# Side-chain replacements in a minibinder for a HicB family protein

The target is a bacterial HicB family protein: MAKDLDYYLNLNWTLIEGEDLDFEGNPYHYIEIKEIPSFAFCAKTIEKARENYKKQLKLSLMIMLEEGEEIVEPGQGDDDDEDWESLCPGG

The starting minibinder, our first template, is: SFSETTRYVLEEALEDARKYIAHYEAGETPPPITKSQVQLFDYLTRQMAKEDSADARELIRLLAYGFDSLDNLRRMEAVLERLLQ

Co-folded model of the target and the binder:
Amino acid sequence: MAKDLDYYLNLNWTLIEGEDLDFEGNPYHYIEIKEIPSFAFCAKTIEKARENYKKQLKLSLMIMLEEGEEIVEPGQGDDDDEDWESLCPGG
Amino acid sequence: SFSETTRYVLEEALEDARKYIAHYEAGETPPPITKSQVQLFDYLTRQMAKEDSADARELIRLLAYGFDSLDNLRRMEAVLERLLQ
């Protein structure tokens, strides 16, 4: 029935990587997903975050699919359709 | 009784609880929970509220404290194990 979990898991999600301090002042690294603002995965190193975030992503997608939440796909808001500046120069 | 998604989230919560228990038993302070973990707890709270069971109500209560203490985590582990049987 159209798009399933495997479909979404294989999309090229836009990862946002960063680092911050916990409430005790210890550094941690995080991965967020541009298209899924509710998503965050944290690890002590960026390498561990990159290796392990997909499990958490799977969980988030399973919840969203079960609850019927809209899932914004990578490039869905960034797709250049035929709305070029030369076609619509006046704005 | 539980949907595939609910069962999977319960299993992941159990795995997370065991990981945090190991931190406490080693004398380590585990990191604070993430917004994705809050999403999981909120989802489980909604699903357990649909159940007419003492274990479901207990899980809701324990999720409100999250991973704050070893005692809370051990109770959560036991409840999750029962719910997954």
């Amino acid at each position: 029935m159209a798009k399933d979990l495997d479909y979404y898991l294989n999309l090229n999600w836009t990862l946002i990587e960063g680092e911050d301090l916990d409430f005790e002042g210890n550094p941690y690294h995080y991965i967020e997903i541009k298209e899924i603002p509710s998503f965050a995965f944290c690890a002590k190193t960026i390498e561990k975050a990159r290796e392990n975030y997909k499990k958490q992503l799977k969980l988030s997608l399973m919840i969203m699919l079960e609850e019927g939440e809209e899932i914004v796909e990578p490039g869905q808001g960034d797709d250049d359709d035929e709305d070029w500046e030369s076609l619509c120069p006046g704005g | 009784s539980f949907s595939e998604t609910t069962r999977y989230v319960l299993e992941e919560a159990l795995e997370d609880a065991r990981k945090y228990i190991a931190h406490y038993e080693a004398g380590e302070t585990p990191p604070p929970i993430t917004k994705s973990q809050v999403q999981l707890f909120d989802y489980l709270t909604r699903q357990m509220a649909k159940e007419d069971s003492a274990d479901a109500r207990e899980l809701i209560r324990l999720l409100a404290y999250g991973f704050d203490s070893l005692d809370n985590l051990r109770r959560m582990e036991a409840v999750l194990e029962r719910l997954l049987q």

All structures and binding outcomes described here come from computation, not from measurement.

## Step 1: T to V at position 5

Problem: What happens when T to V at position 5 removes a hydroxyl from the binder's first helix?

Solution: The replacement is computed to be neutral, and the template stays. Threonine rests against target M62, I63 and E66. Valine, nearly the same shape, keeps M62 and E66, suggesting that neither the hydroxyl nor its neighbor's touch at I63 matters much here.

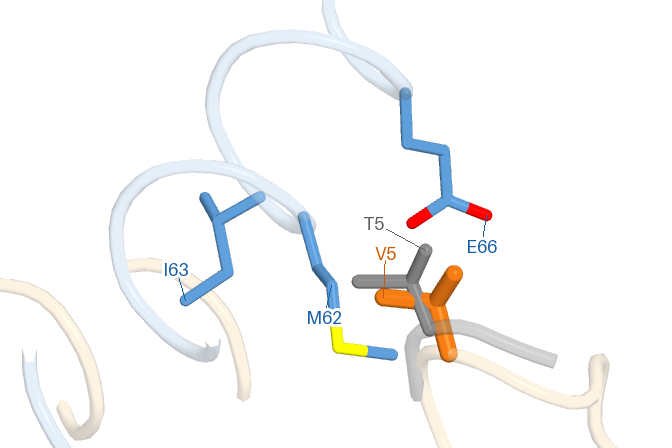
T to V at position 5, with the old side chain in gray, the new one in orange, and target M62, I63 and E66 in blue. Here and below, any dashes link polar atoms that lie close in one sampled model; the text goes by what most predictions agree on, which may be fewer bonds.

## Step 2: P to N at position 32

Problem: How does the binder's loop respond to P to N at position 32?

Solution: This change is computed to make little difference, so proline stays. Both side chains lie against target F23. In this template, the more flexible asparagine appears able to stand in for the rigid ring.

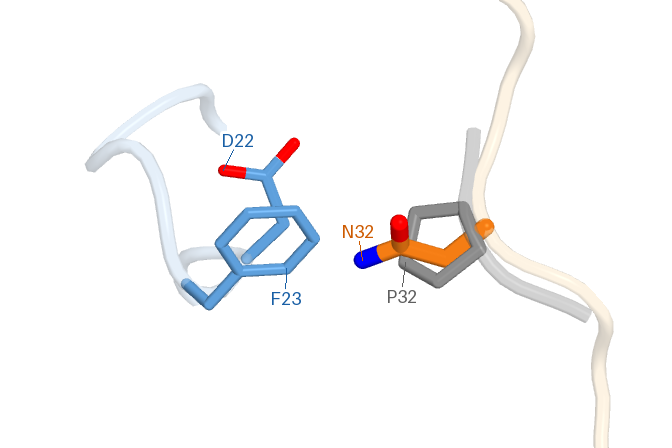
P to N at position 32, beside target D22 and F23.

## Step 3: T to G at position 34

Problem: What comes of removing a loop side chain with T to G at position 34?

Solution: It is computed to be strongly favorable, and this design becomes the template. Threonine leans on target C42, whereas glycine only grazes A40 and C42. The gains appear nearby: binder P31 now meets target A43 and K44, and binder P32 meets target Y28. Glycine's small size and backbone freedom probably let the whole loop settle against the target.

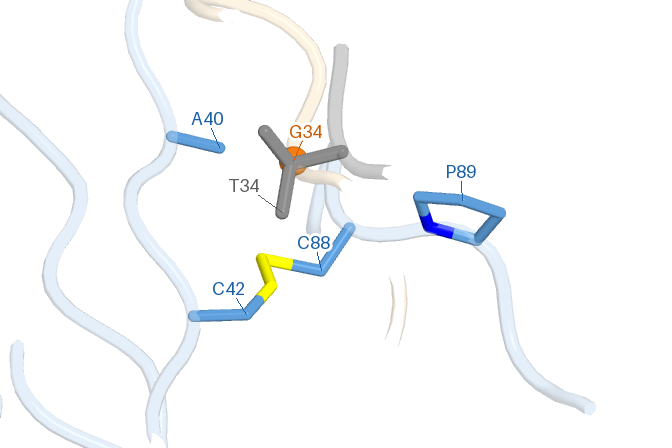
T to G at position 34, with target A40, C42, C88 and P89.

## Step 4: T to Y at position 5

Problem: Does an aromatic ring suit the first helix, through T to Y at position 5?

Solution: Tyrosine is computed to be unfavorable and is not kept. It holds target M62 and E66 but loses I63, while binder Q39 gains a hydrogen bond to the backbone of target S38. Valine lost I63 without penalty, so the contacts do not explain the decline. The ring may simply be too bulky.

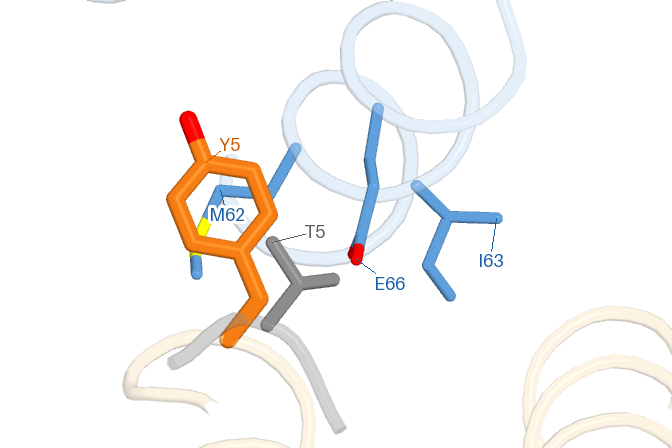
T to Y at position 5, near target M62, I63 and E66.

## Step 5: V to A at position 9 and Q to R at position 39

Problem: How do V to A at position 9, in the first helix, and Q to R at position 39, in the second, fare together?

Solution: The pair is computed to be favorable, and both enter the template. Position 9 trades target I63 for L59. Arginine keeps glutamine's hydrogen bond to target S38, lies along S60, I63 and M64, and forms a salt bridge with E69. Its long stem and charged tip plausibly suit a greasy patch bordered by an acid.

Elsewhere, binder E12 settles against target K55, binder K19 is no longer close to that like charge, and binder S36 turns its contact with target Q56 into a hydrogen bond. Neither replacement can be credited alone.

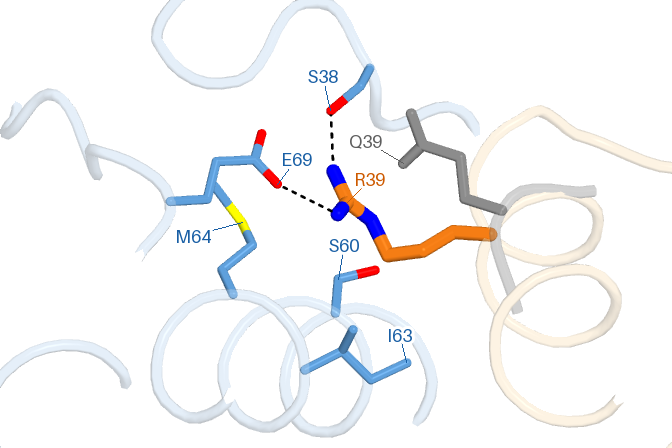
Q to R at position 39, among target S38, S60, I63, M64 and E69.

## Step 6: S to R at position 3

Problem: What does a positive charge do in the binder's opening loop, with S to R at position 3?

Solution: The effect is computed to be neutral, leaving the template unchanged. Serine just brushes target E66. Arginine could in principle pair with that acid, but it finds no lasting contact with the target.

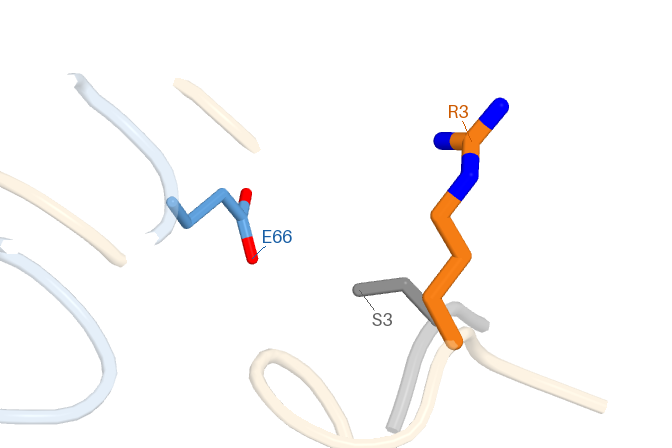
S to R at position 3, shown with target E66.

## Step 7: E to P at position 4

Problem: How does the start of the first helix take E to P at position 4?

Solution: Proline is computed to be neither favorable nor unfavorable, and glutamate remains. Both only skim target M62. Proline is often tolerated in a helix's first turn, where its missing backbone NH is not needed, which may explain the indifference.

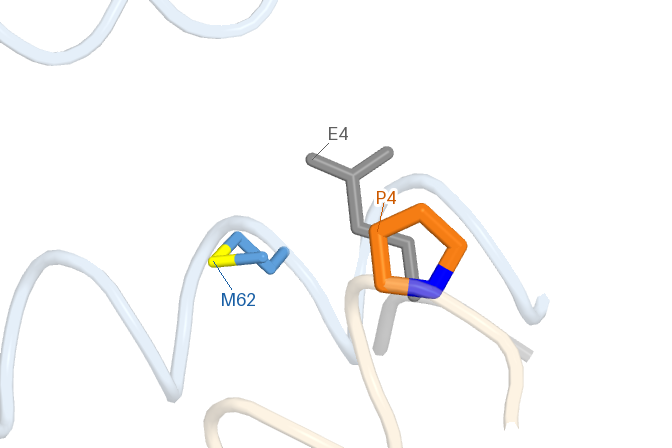
E to P at position 4, next to target M62.

## Step 8: K to Q at position 35 and R to K at position 39

Problem: What follows from K to Q at position 35 and R to K at position 39, both in the second helix?

Solution: Together they are computed to be unfavorable, and neither is kept. Binder K35 hydrogen-bonds to the backbone of target P37 and lies across S38, F39 and A40. Glutamine retains only the main-chain bond to A40. At position 39, lysine preserves the salt bridge with target E69 but gives up S38, S60, I63 and M64. Both positions lose contacts, so either could be responsible.

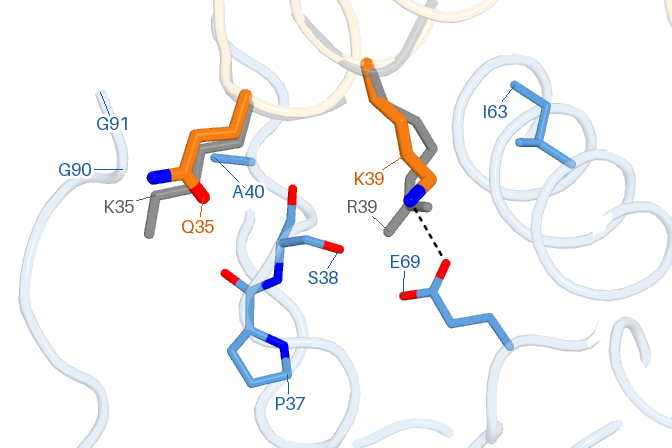
K to Q at position 35 and R to K at position 39, with target residues including P37, S38, A40, I63 and E69.

## Step 9: P to D at position 31

Problem: Does the loop suit an acid, introduced by P to D at position 31?

Solution: This replacement is computed to be strongly unfavorable, so the template stands. Proline sits against target C42, A43 and K44, while aspartate reaches only A43 and forms no salt bridge with K44. Binder S36 also loses its hydrogen bond to target Q56. The ring likely supplies both a nonpolar surface and a useful loop shape.

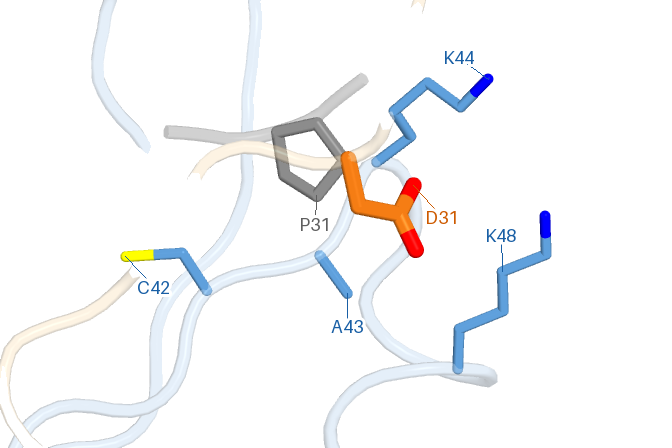
P to D at position 31, alongside target C42, A43, K44 and K48.

## Step 10: E to V at position 12 and L to R at position 40

Problem: What is the joint effect of E to V at position 12, in the first helix, and L to R at position 40, in the second?

Solution: The combination is computed to be neutral and is not adopted. Binder E12 touches target K55 and L59, while valine here touches only L59. Arginine keeps leucine's contact with target L59 and hydrogen-bonds to Q56, as binder S36 loses its own bond to that residue. The two replacements could be individually harmless, or they could cancel.

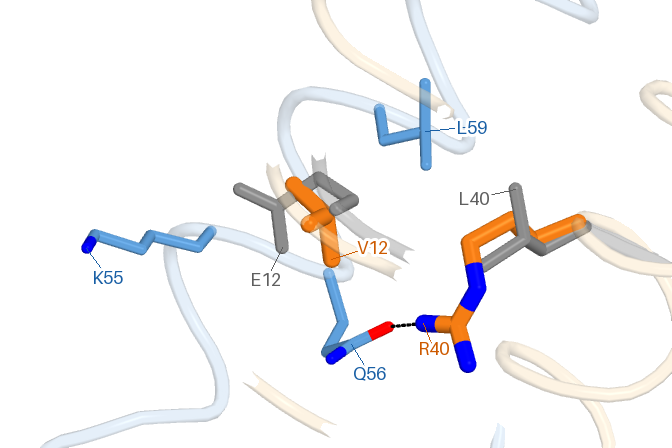
E to V at position 12 and L to R at position 40, facing target K55, Q56 and L59.

## Step 11: P to Y at position 32

Problem: How does a larger ring behave in the loop, with P to Y at position 32?

Solution: It is computed to be unfavorable by a wide margin, and proline stays. In this template, binder P32 rests on target Y28. Tyrosine adds target D22 and C42, but binder P31 loses C42. Since asparagine was tolerated here in the starting template, bulk that displaces a neighbor seems a likelier cause than the loss of proline itself.

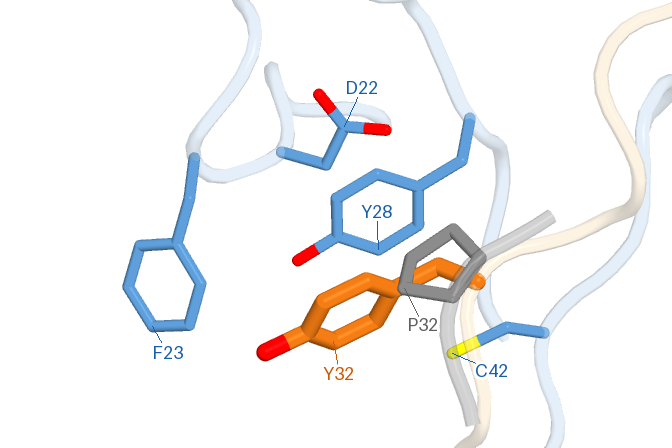
P to Y at position 32, with target D22, F23, Y28 and C42.

## Step 12: G to F at position 34

Problem: What happens when G to F at position 34 gives the loop more hydrophobic surface?

Solution: Phenylalanine is computed to be highly unfavorable, so glycine is retained. Where glycine scarcely meets target A40 and C42, the ring presses against both, plus Y28 and Y30. However, binder K35 loses its main-chain hydrogen bond with target A40, and binder S36 its bond to target Q56. As with threonine, a side chain here appears to prop the binder's backbone away from the target.

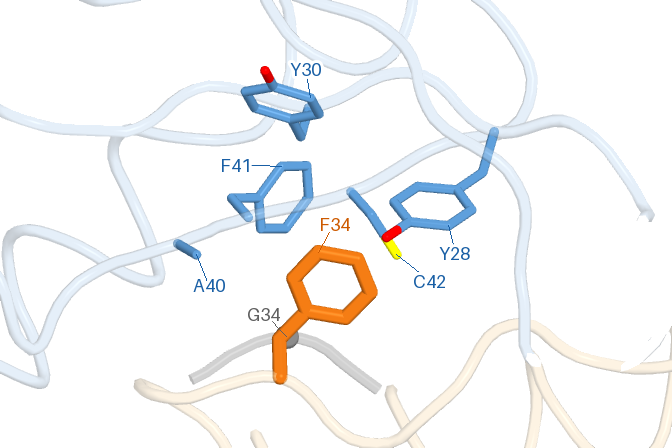
G to F at position 34, among target Y28, Y30, A40, F41 and C42.

## Step 13: T to H at position 29

Problem: Does T to H at position 29, earlier in the same loop, change predicted binding?

Solution: The outcome is computed to be about even, and the template is unaltered. Both residues touch target N26 and hydrogen-bond through their backbone to K44. Histidine adds a hydrogen bond to target E24, perhaps worth little because water competes for such polar groups.

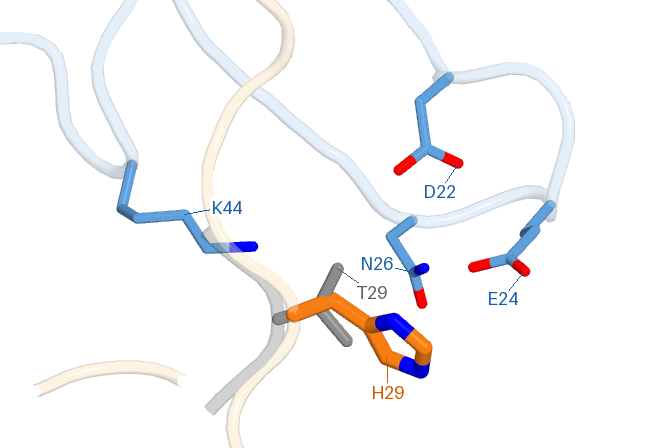
T to H at position 29, near target D22, E24, N26 and K44.

## Step 14: Q to F at position 37

Problem: What does Q to F at position 37 do in the second helix?

Solution: It is computed to be neutral and is not carried forward. Glutamine hardly reaches target Q56, whereas phenylalanine lies against it. A nonpolar ring probably gains little from covering a polar amide.

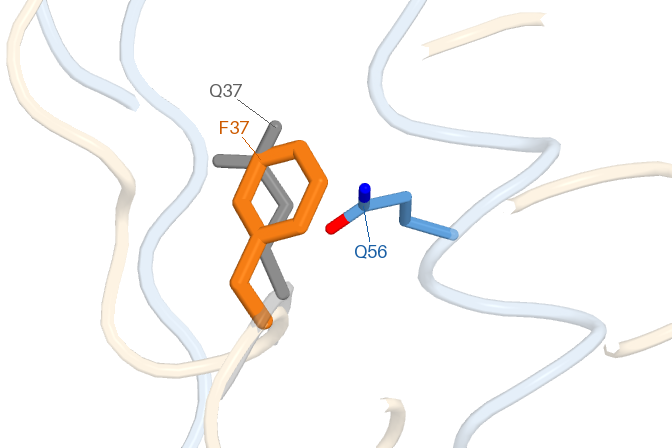
Q to F at position 37, beside target Q56.

## Step 15: K to I at position 35

Problem: How does a branched, uncharged side chain fare in the second helix, with K to I at position 35?

Solution: Isoleucine is computed to be unfavorable, and lysine stays. Contacts with target S38 and A40 survive, including the main-chain bond, but the F39 contact and the hydrogen bond to the P37 backbone disappear. Binder S36 also lets go of target Q56. Lysine's reach and polar tip seem to suit this target loop, consistent with step 8.

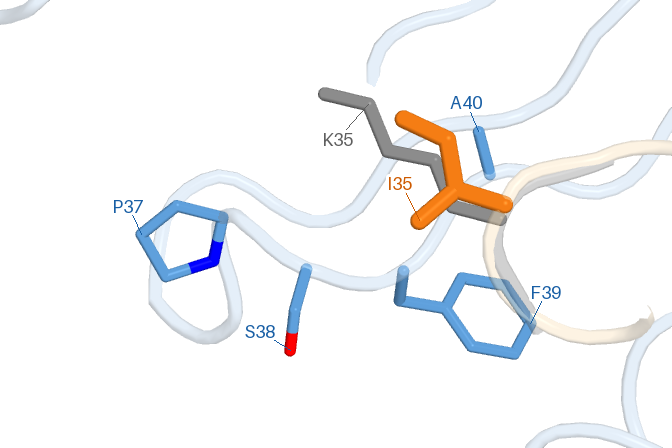
K to I at position 35, along target P37, S38, F39 and A40.

## Step 16: Y to W at position 8 and Y to N at position 43

Problem: What results from Y to W at position 8, in the first helix, with Y to N at position 43, in the second?

Solution: This pair is computed to be strongly unfavorable, so both tyrosines remain. Tryptophan keeps target K58 and M62 but loses L59. Asparagine keeps target I63 but exchanges tyrosine's packing and hydrogen bond at E66 for a bond to E67. Binder E12 also gains contact with target Q56, including a hydrogen bond. The cost cannot be divided between the replacements.

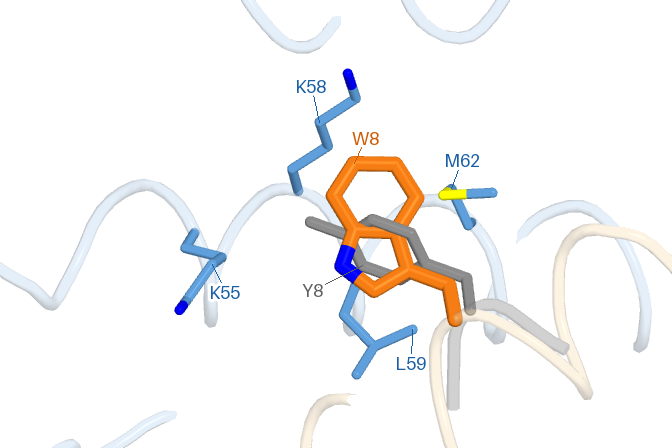
Y to W at position 8, with target K55, K58, L59 and M62.

## Step 17: Y to Q at position 43

Problem: How does Y to Q at position 43 perform as a single replacement?

Solution: On its own, it is computed to be very unfavorable, and the template holds. Glutamine still touches target I63 but neither rests against E66 nor hydrogen-bonds to it. Tyrosine's broad ring and hydroxyl appear to be an important combination. Losing them could account for step 16, though the effect of tryptophan there remains unknown.

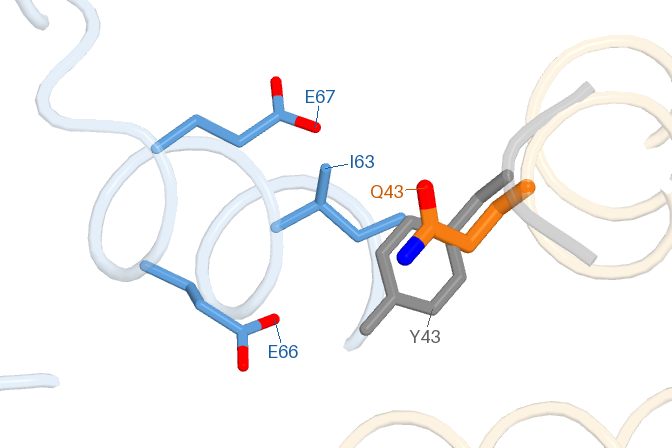
Y to Q at position 43, next to target I63, E66 and E67.

## Step 18: E to V at position 12

Problem: What does E to V at position 12 do when binder L40 is left in place?

Solution: The replacement is computed to be favorable and joins the template. Like glutamate, valine contacts target K55 and L59, so the partners alone do not explain the gain. A compact nonpolar group may better match leucine and the hydrocarbon stem of lysine.

Binder S36 loses its hydrogen bond to target Q56 here too, making that loss a poor explanation for earlier declines. Comparison with step 10 suggests that arginine at position 40 canceled valine's benefit.

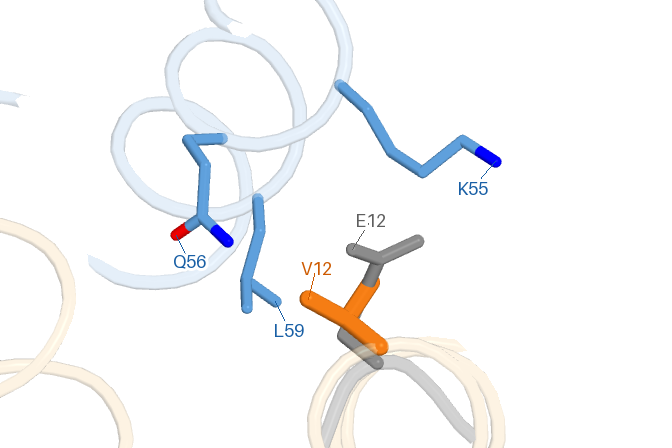
E to V at position 12, facing target K55, Q56 and L59.

## The design with A9, V12, G34 and R39

The best design in the series is: SFSETTRYALEVALEDARKYIAHYEAGETPPPIGKSQVRLFDYLTRQMAKEDSADARELIRLLAYGFDSLDNLRRMEAVLERLLQ

It carries V to A at position 9, E to V at position 12, T to G at position 34 and Q to R at position 39. It is computed to be far more favorable than the start, with a confidently predicted interface.

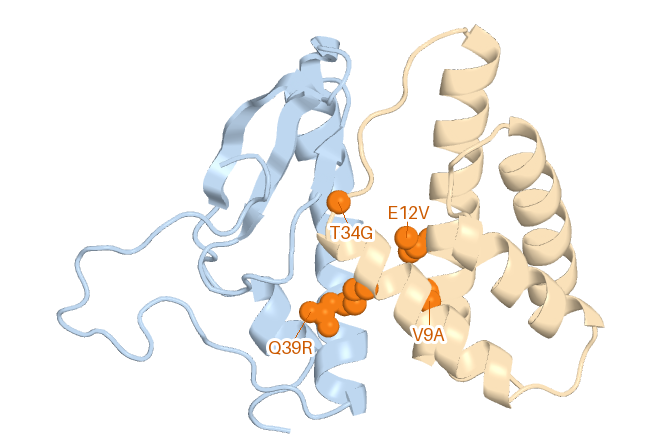
The final complex, with the target in pale blue, the binder in pale orange and the side chains that differ from the start as orange spheres.

## What this target wants from a binder

Along the target helix bearing K55, L59, M62 and I63, the predictions favor a largely nonpolar binder face: Y8, A9, V12 and L40, with a small threonine or valine at position 5. Binder Y43 stands out, offering both a ring and a hydroxyl to target E66.

Near target S38, the predictions favor long, positively charged side chains. Binder K35 lies along the target loop, and binder R39 spans the nonpolar patch to target E69, although R39 was only assessed alongside other replacements. In the binder's loop, they favor proline at 31, a compact residue at 32 and glycine at 34, next to the main-chain bonds that binder K35 and S36 make with target A40.

The predictions argue against large aromatics at binder positions 5, 32 and 34, aspartate at 31, isoleucine at 35, amides at 43 and probably arginine at 40. Extra contacts are not enough in these models: a side chain also has to leave its neighbors room to reach the target.